Mutational analysis of a minibinder against a Peptococcaceae Spo0A homolog

The target was a homolog of stage 0 sporulation protein A (Spo0A) from Peptococcaceae, possibly a single domain of the full protein.

Target sequence: MARIAIVEDFPAIRELYKYALEPMQAVIQDYPTGSEAIKQLPDFGPDLLILDHRLPDMTGNAIIEHLPQIQSIPIIVISGYLDPEILPRYESLGVSKILAKPIDLALLLEQVSQLLNSAAPS

The starting design was a helical minibinder of 88 residues: DEIKEAIIYVEFLLKRLDSPENDRIAKRFKEELEDLLERLKFLLEKKDEDDDEELEEEIERLFEQIRILMIMIRQYEKFRKKRKKKKN

Co-folded model of the target and the binder:
């Protein structure tokens, strides 16, 4: 059973992501801040990380930089702003996908499924 | 006044989300919008009395939160319609 971590400030958006991901039948843990994620992600041991770029206390890249072993799993970054510096930074950190807001929830499910399953359609 | 305009906008979103009581996700959105509305009304009173930089930063954070919630409510409504269509 896959373990998915979500880092997102807004409770309603965290609930919405979990709703969209219900077909995965995954264990999902969500975190409202970067600090909470840094503290708890090692113990949770996710197979995939969904990470908002803008969090109340830091940007998403800081989480990856504080937890370099998280680079061993697929990471999806969600960003409302596509600064030219954001893309190379996350690519250098090994991020698997960067998705723009407003998020297409069907696309999110497809990308999560594809990244977690080797047999996923391409 | 920007705060008053934001209050009107949040009230509009609340009316749009006046949907069935068994919609757990819509209920969560309503709760967050109601909290934002209460905070905006408080800040409207406080901005007139205290004009400091920390208060203005909080107002800007609330405006950003409203914008994000609006986008995600629209995505939820679209996604919900697709799932209801499959069920029917």
């Amino acid at each position: 059973m896959a373990r998915i971590a979500i880092v997102e400030d807004f409770p309603a958006i965290r609930e919405l992501y979990k709703y969209a991901l219900e077909p995965m039948q995954a264990v999902i843990q969500d975190y409202p801040t970067g600090s909470e994620a840094i503290k708890q992600l090692p113990d949770f041991g996710p197979d995939l990380l969904i990470l908002d770029h803008r969090l109340p206390d830091m940007t998403g890249n800081a989480i990856i930089e504080h937890l370099p072993q998280i680079q061993s799993i697929p990471i999806i970054v969600i960003s409302g702003y596509l600064d030219p510096e954001i893309l190379p930074r996350y690519e250098s950190l090994g991020v698997s996908k960067i998705l723009a807001k407003p998020i297409d929830l069907a696309l999110l499910l497809e990308q999560v499924s594809q990244l977690l399953n080797s047999a996923a359609p391409s | 006044d920007e705060i008053k305009e934001a209050i009107i906008y949040v009230e509009f979103l609340l009316k749009r989300l006046d949907s069935p009581e068994n919609d757990r996700i819509a209920k969560r959105f309503k709760e967050e919008l109601e909290d934002l509305l209460e905070r905006l009304k408080f800040l409207l009173e406080k901005k007139d009395e205290d004009d400091d930089e920390e208060l203005e930063e909080e107002i800007e954070r609330l405006f950003e939160q409203i914008r994000i919630l609006m986008i995600m409510i629209r995505q939820y409504e679209k996604f919900r319609k697709k799932r209801k269509k499959k069920k029917n």

The site comprised the target helix running from Pro11 to Pro23, the adjacent Phe10, and the segment from Lys101 to Leu105. The binder faced it with its second and third helices. All structures and binding effects described here were computed, not measured. Each trial mutated the best binder so far, termed the parent sequence, and was compared with it.

Trial 1. In the Arg24→Thr variant, binding was predicted to be as strong as in the parent sequence. Arg24, on the binder's second helix, had formed a salt bridge with target Glu15, whereas the short, neutral threonine made no persistent contact. The ion pair thus appeared dispensable, and the mutation was not kept.

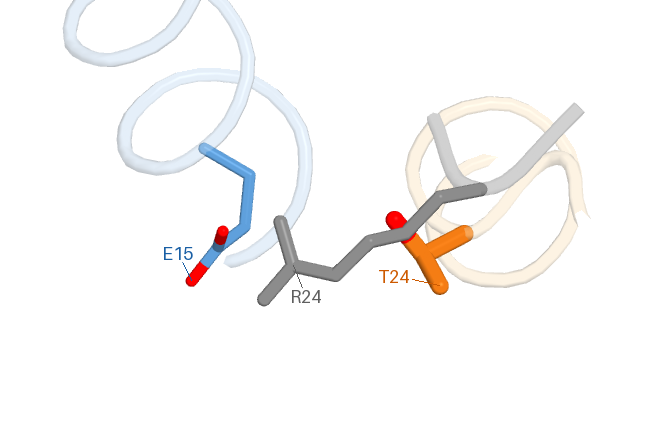
Arg24→Thr beside target Glu15, with the old side chain in gray, the new one in orange and the target in blue. Here and below, any dashes link polar atoms that lie close in one sampled model; the text goes by what most predictions agree on, which may be fewer bonds.

Trial 2. For predicted binding, Glu64→Asn/Arg83→His was detrimental. Both positions lay on the third helix, where Glu64 had made no lasting contact and Arg83 had packed against target Tyr19 and hydrogen-bonded to the backbone of Tyr19 and Ala20. Histidine lacks arginine's reach, but the variant could not be placed reliably on the target, leaving the cause unresolved. Both mutations were dropped.

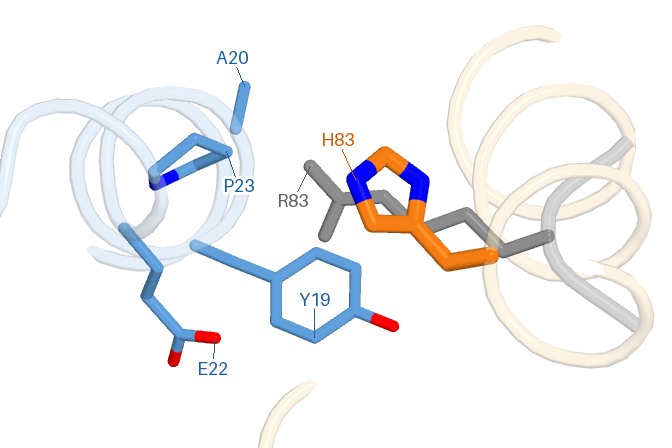
Arg83→His with target Tyr19, Ala20, Glu22 and Pro23.

Trial 3. Phe29→Lys/Gln75→Ile seemed to hurt binding in the model. Phe29, on the second helix, had rested on target Ala12, while Gln75, on the third, had grazed the target from Pro102 to Leu105. No dependable binding arrangement emerged. A charge on a nonpolar patch or the loss of an amide could each have been responsible, and neither mutation was retained.

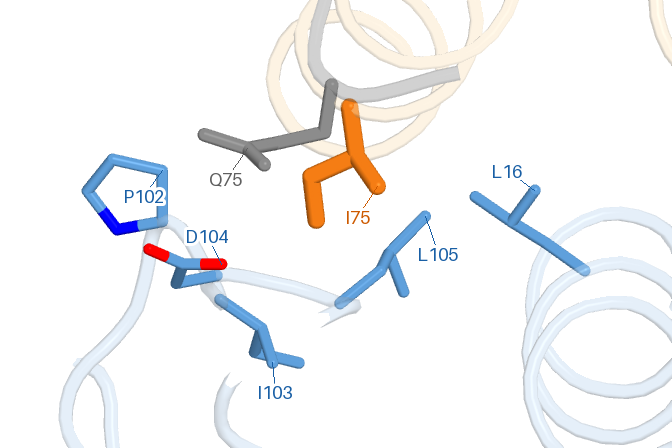
Gln75→Ile, superposed on the earlier design's pose, with target Leu16 and Pro102 to Leu105.

Trial 4. With Glu64→Asp, the binder was expected to bind about as well as before. The mutation shortened the side chain while preserving its charge, and neither residue engaged the target consistently. The parent sequence was unchanged.

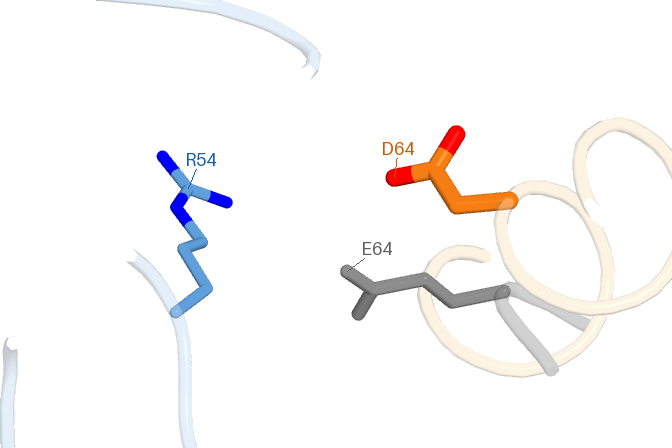
Glu64→Asp with target Arg54.

Trial 5. Against the target, the Glu32→Phe variant was predicted to perform on par with the parent sequence. Glu32, on the second helix, had packed against target Pro11 and Ala12 and hydrogen-bonded to the Ala12 backbone. Phenylalanine gave up that bond and lay against Phe10 and Pro11, while binder Arg28 shifted from Pro11 to Glu15. Nonpolar packing may have offset the lost polar contact. The mutation was not adopted.

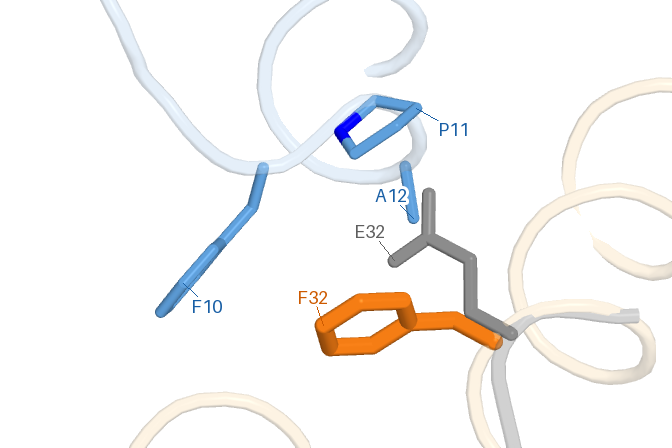
Glu32→Phe with target Phe10, Pro11 and Ala12.

Trial 6. No effect on affinity was expected from Arg83→Met. Methionine could not reproduce the hydrogen bonds to the backbone of target Tyr19 and Ala20, and it only brushed Tyr19. Those bonds therefore seemed inessential, and their loss alone was an unlikely explanation for trial 2. Arg83 stayed.

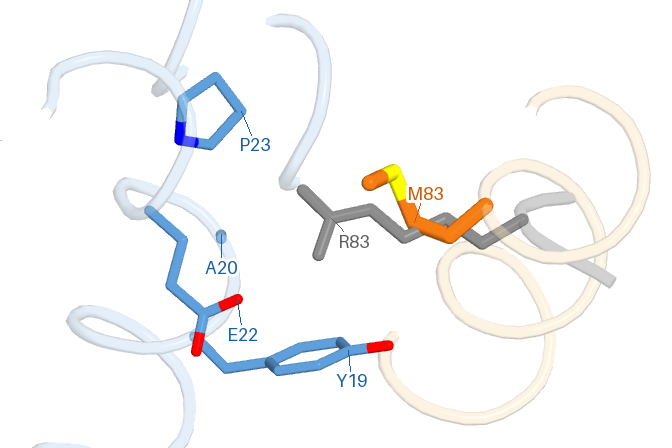
Arg83→Met with target Tyr19, Ala20, Glu22 and Pro23.

Trial 7. In the Ile68→Lys/Tyr76→Asp variant, the computed association was weaker than in the parent sequence. On the third helix, Ile68 had packed against target Phe10, and Tyr76 against Leu16 and Tyr19. The variant had no credible bound structure. Both mutations put charges against hydrophobic surface, a plausible penalty that could not be assigned to either alone, and both were discarded.

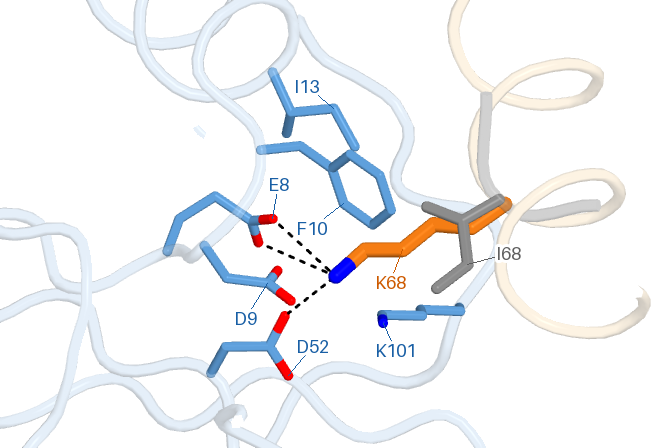
Ile68→Lys with target residues including Phe10, Ile13 and Lys101.

Trial 8. As far as modelled binding went, Ile25→Val/Ile68→Ala was neutral. Valine, on the second helix, preserved the isoleucine's contacts with target Leu16 and Tyr19 and added Glu15. Alanine scarcely reached Phe10, and binder Arg83 no longer packed on Tyr19. Smaller nonpolar residues were apparently tolerated, although opposing effects might have cancelled. The pair was not carried forward.

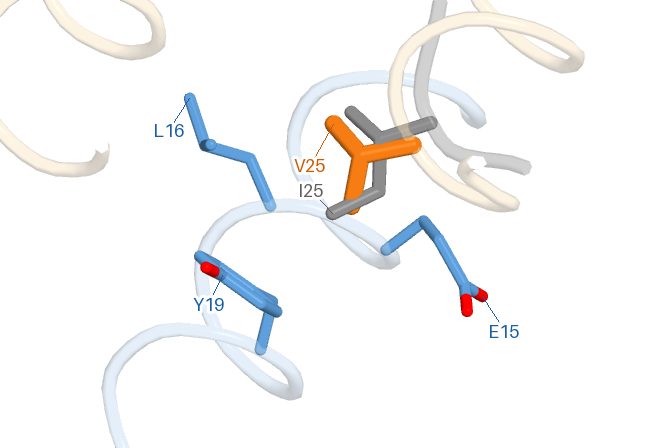
Ile25→Val with target Glu15, Leu16 and Tyr19.

Trial 9. Glu32→Asp appeared to help binding in the prediction. Aspartate kept the hydrogen bond to the backbone of target Ala12 but lost the packing on Pro11 and Ala12, while binder Leu69 gained contact with Phe10. Backbone amides near the start of a helix suit a carboxylate, and the shorter side chain may have held that bond with less loss of flexibility, though the contacts alone did not establish this. The variant became the parent sequence.

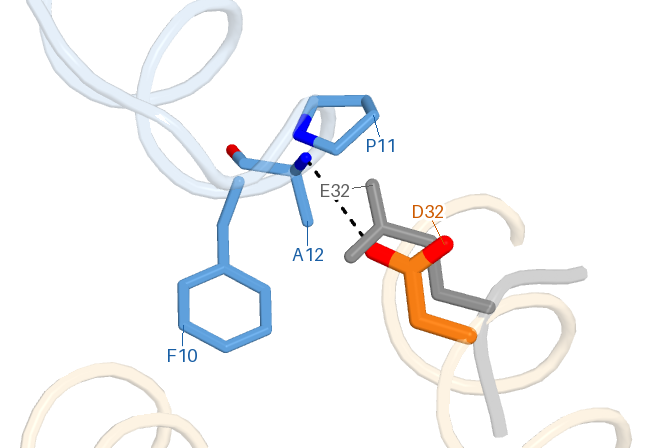
Glu32→Asp with target Phe10, Pro11 and Ala12.

Trial 10. As for Lys78→Met, predicted binding ended up much as before. Neither side chain at this third-helix position maintained contact with the target. Binder Arg83 gained a salt bridge to target Glu22 without evident benefit, and the mutation was set aside.

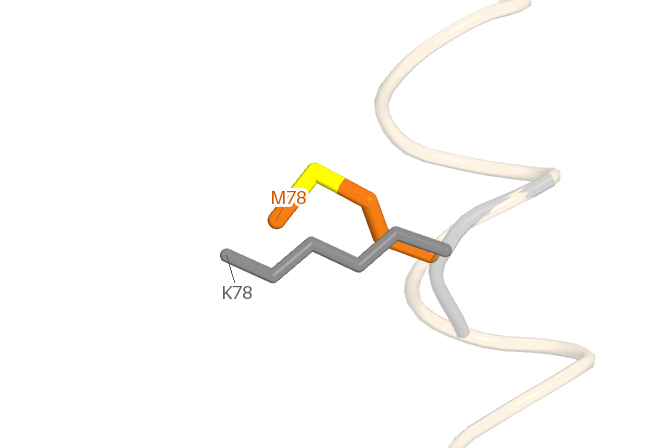
Lys78→Met, with the old binder superposed on the new pose and no target residue near enough to be drawn.

Trial 11. The Met72→Arg/Gln75→Leu variant was predicted to perform far worse than the parent sequence. In that parent, Met72 on the third helix had packed against target Ile13, Tyr17 and Lys101, and Gln75 against Pro102 and Ile103. The variant's position on the target was uncertain. Arginine would bring a positive charge into a largely hydrophobic site beside Lys101, but the simultaneous loss of the glutamine prevented attribution. Neither mutation was kept.

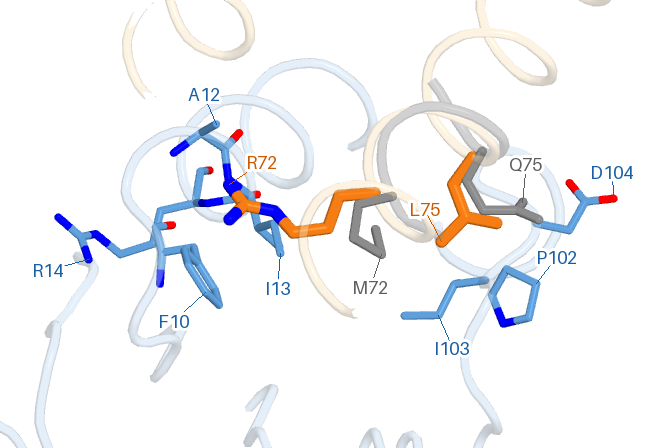
Met72→Arg/Gln75→Leu, superposed on the earlier design's pose, with target residues including Ile13, Pro102 and Ile103.

Trial 12. The computed effect of Met72→Tyr on affinity was strongly beneficial. Tyrosine retained the contacts with target Ile13, Tyr17 and Lys101, extended them to Leu16, Pro102 and Ile103, and hydrogen-bonded to Tyr17 and the Ile103 backbone. Elsewhere, binder Gln75 reached Leu105 and Arg83 paired with Glu22, while Ile25 lost Leu16 and Leu69 lost Phe10. The ring probably filled the space between the target's helix and loop while satisfying polar groups on both sides. This variant became the parent sequence.

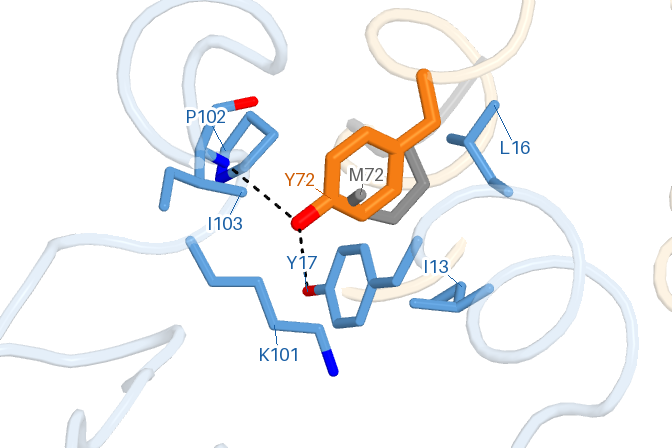
Met72→Tyr with target Ile13, Leu16, Tyr17 and Lys101 to Ile103.

Trial 13. In the Ile25→Val/Phe79→Val variant, binding was modelled as stronger than in the parent sequence. Ile25 had packed only on target Tyr19, whereas Val25 also met Glu15 and Leu16. On the third helix, Val79 kept the phenylalanine's contacts with Tyr19 and Leu105 but lost Ala20. Binder Arg28 gained Glu15, and Asp32 moved from Phe10 to Ala12. Reduced bulk may have let the helices settle better, although neither mutation was tested alone. Both entered the parent sequence.

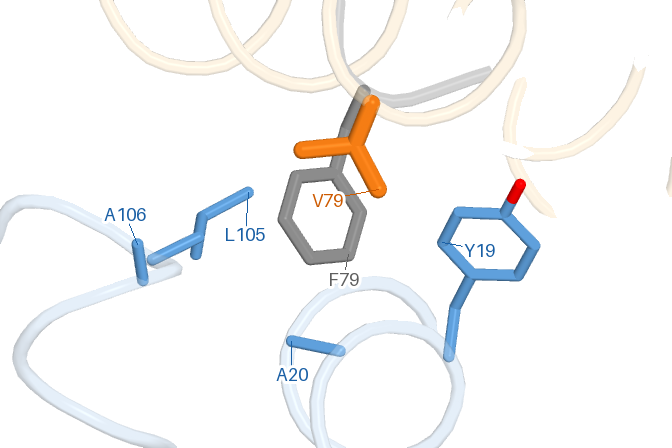
Phe79→Val with target Tyr19, Ala20, Leu105 and Ala106.

Trial 14. For predicted binding, Gln75→Leu was highly detrimental. Gln75 had by now formed hydrogen bonds to the backbone of target Ile103 and Leu105, besides packing on Asp104 and Leu105. Leucine kept only the Leu105 packing, and binder Phe29 and Asp32 lost their packing on Leu16 and Ala12, respectively. A hydrocarbon side chain presumably left the loop's backbone unsatisfied, so the glutamine was retained.

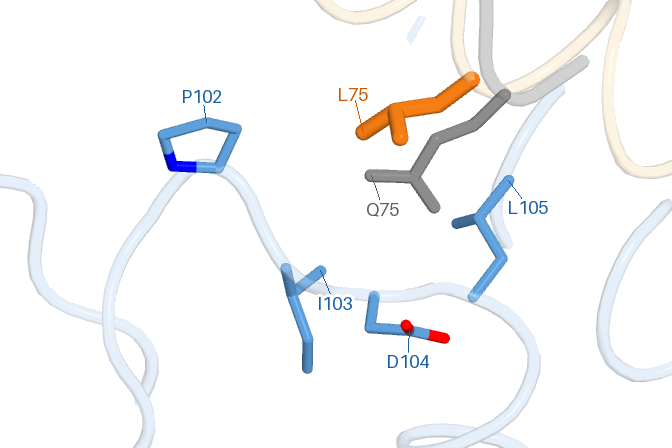
Gln75→Leu with target Pro102 to Leu105.

Trial 15. Arg16→Lys/Gln75→Leu seemed to hurt computed binding severely. Binder position 16, on the first helix, made no sustained target contact with either side chain. Leu75 again packed on target Leu105 without the backbone hydrogen bonds, and binder Leu69 regained Phe10. Given trial 14, the loss of glutamine was probably sufficient to explain the result. The variant was rejected.

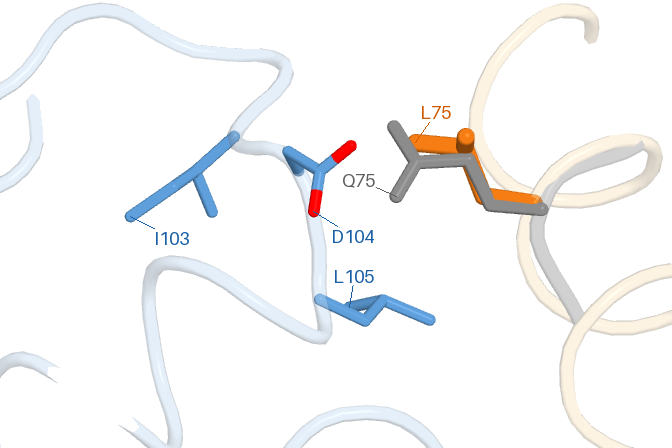
Gln75→Leu with target Ile103, Asp104 and Leu105.

Trial 16. With Gln65→Asp, the binder was predicted to bind about as well as before. Both side chains packed against target Phe10 from the third helix, and binder Asp32 also touched that ring in the variant. The contact appeared to accept either an amide or a shorter acid, and Gln65 remained.

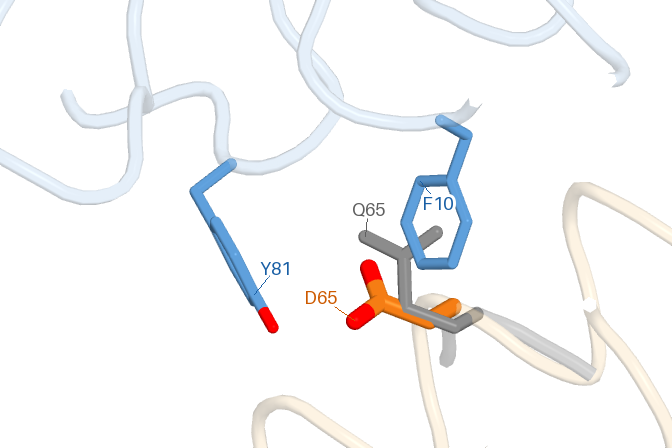
Gln65→Asp with target Phe10 and Tyr81.

Trial 17. Against the target, the Ile71→Val variant was expected to match the parent sequence. Valine preserved this third-helix position's packing on target Pro102, although binder Tyr72 lost contact with Lys101. The extra carbon of isoleucine seemed to contribute little, and the mutation was not taken up.

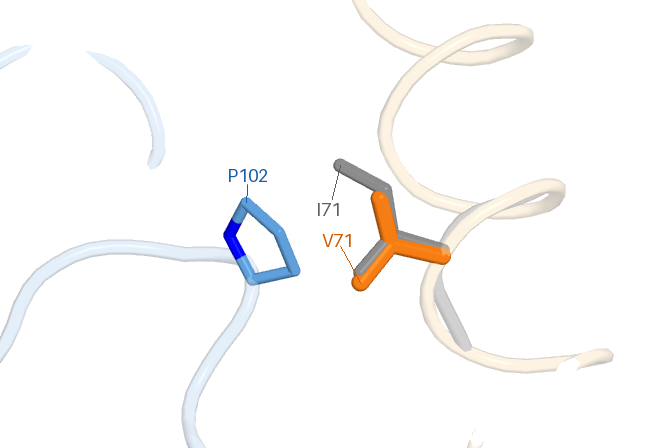
Ile71→Val with target Pro102.

Trial 18. The predicted effect of Arg24→His/Arg80→Phe on affinity was strongly detrimental. Arg24 had only skimmed target Glu15, whereas histidine packed against it and formed a hydrogen bond. Arg80, on the third helix, had lightly touched Tyr19, and phenylalanine made no stable contact. Binder Val25 lost Glu15 and Leu16, and Phe29 also lost Leu16. Loosened packing along the second helix may have outweighed the new bond, but neither mutation could be singled out. Both were abandoned.

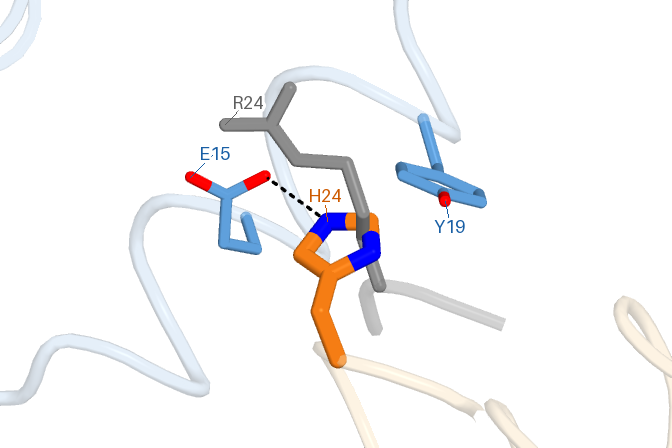
Arg24→His with target Glu15 and Tyr19.

The best design overall came from trial 13 and carried Ile25→Val/Glu32→Asp/Met72→Tyr/Phe79→Val. It had a confidently modelled interface and was predicted to bind far better than the starting design.

Final sequence: DEIKEAIIYVEFLLKRLDSPENDRVAKRFKEDLEDLLERLKFLLEKKDEDDDEELEEEIERLFEQIRILMIYIRQYEKVRKKRKKKKN

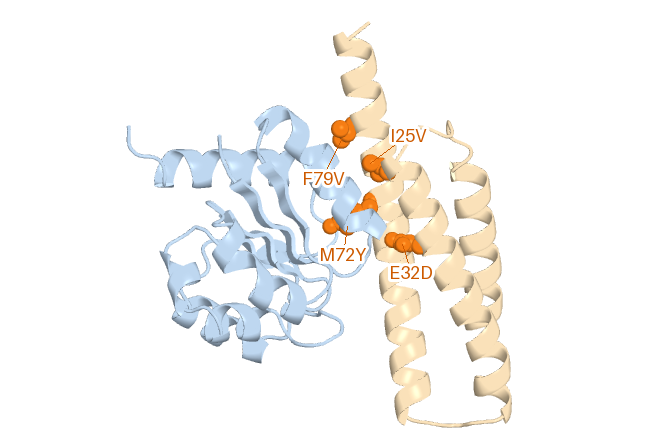
The final complex, with the target in pale blue, the binder in pale orange and the side chains differing from the start as orange spheres.

The predictions favored an interface anchored by binder positions 72 and 75. Position 72 was best served by tyrosine, whose ring packed among target Ile13, Leu16 and Pro102 while it hydrogen-bonded to Tyr17 and the Ile103 backbone. Position 75 called for glutamine, whose amide could pair with the backbone of Ile103 and Leu105. Around these, the models favored aspartate at 32 beside target Ala12, and small hydrophobic residues at 25 and 79, taken together, against Leu16, Tyr19 and Leu105. Binder Phe29, Ile68, Ile71 and Tyr76 supplied further nonpolar packing, while positions 24, 64, 65, 71, 78 and 83 each tolerated a single substitution without predicted gain.

The clearest thing to avoid was leucine in place of the amide at 75. Charged residues at 29, 68, 72 and 76, and His24 with Phe80, were also disfavored, although these were seen only in double mutants. Binder Arg61 remained close to the like-charged target Arg54, a possible repulsion that no trial examined.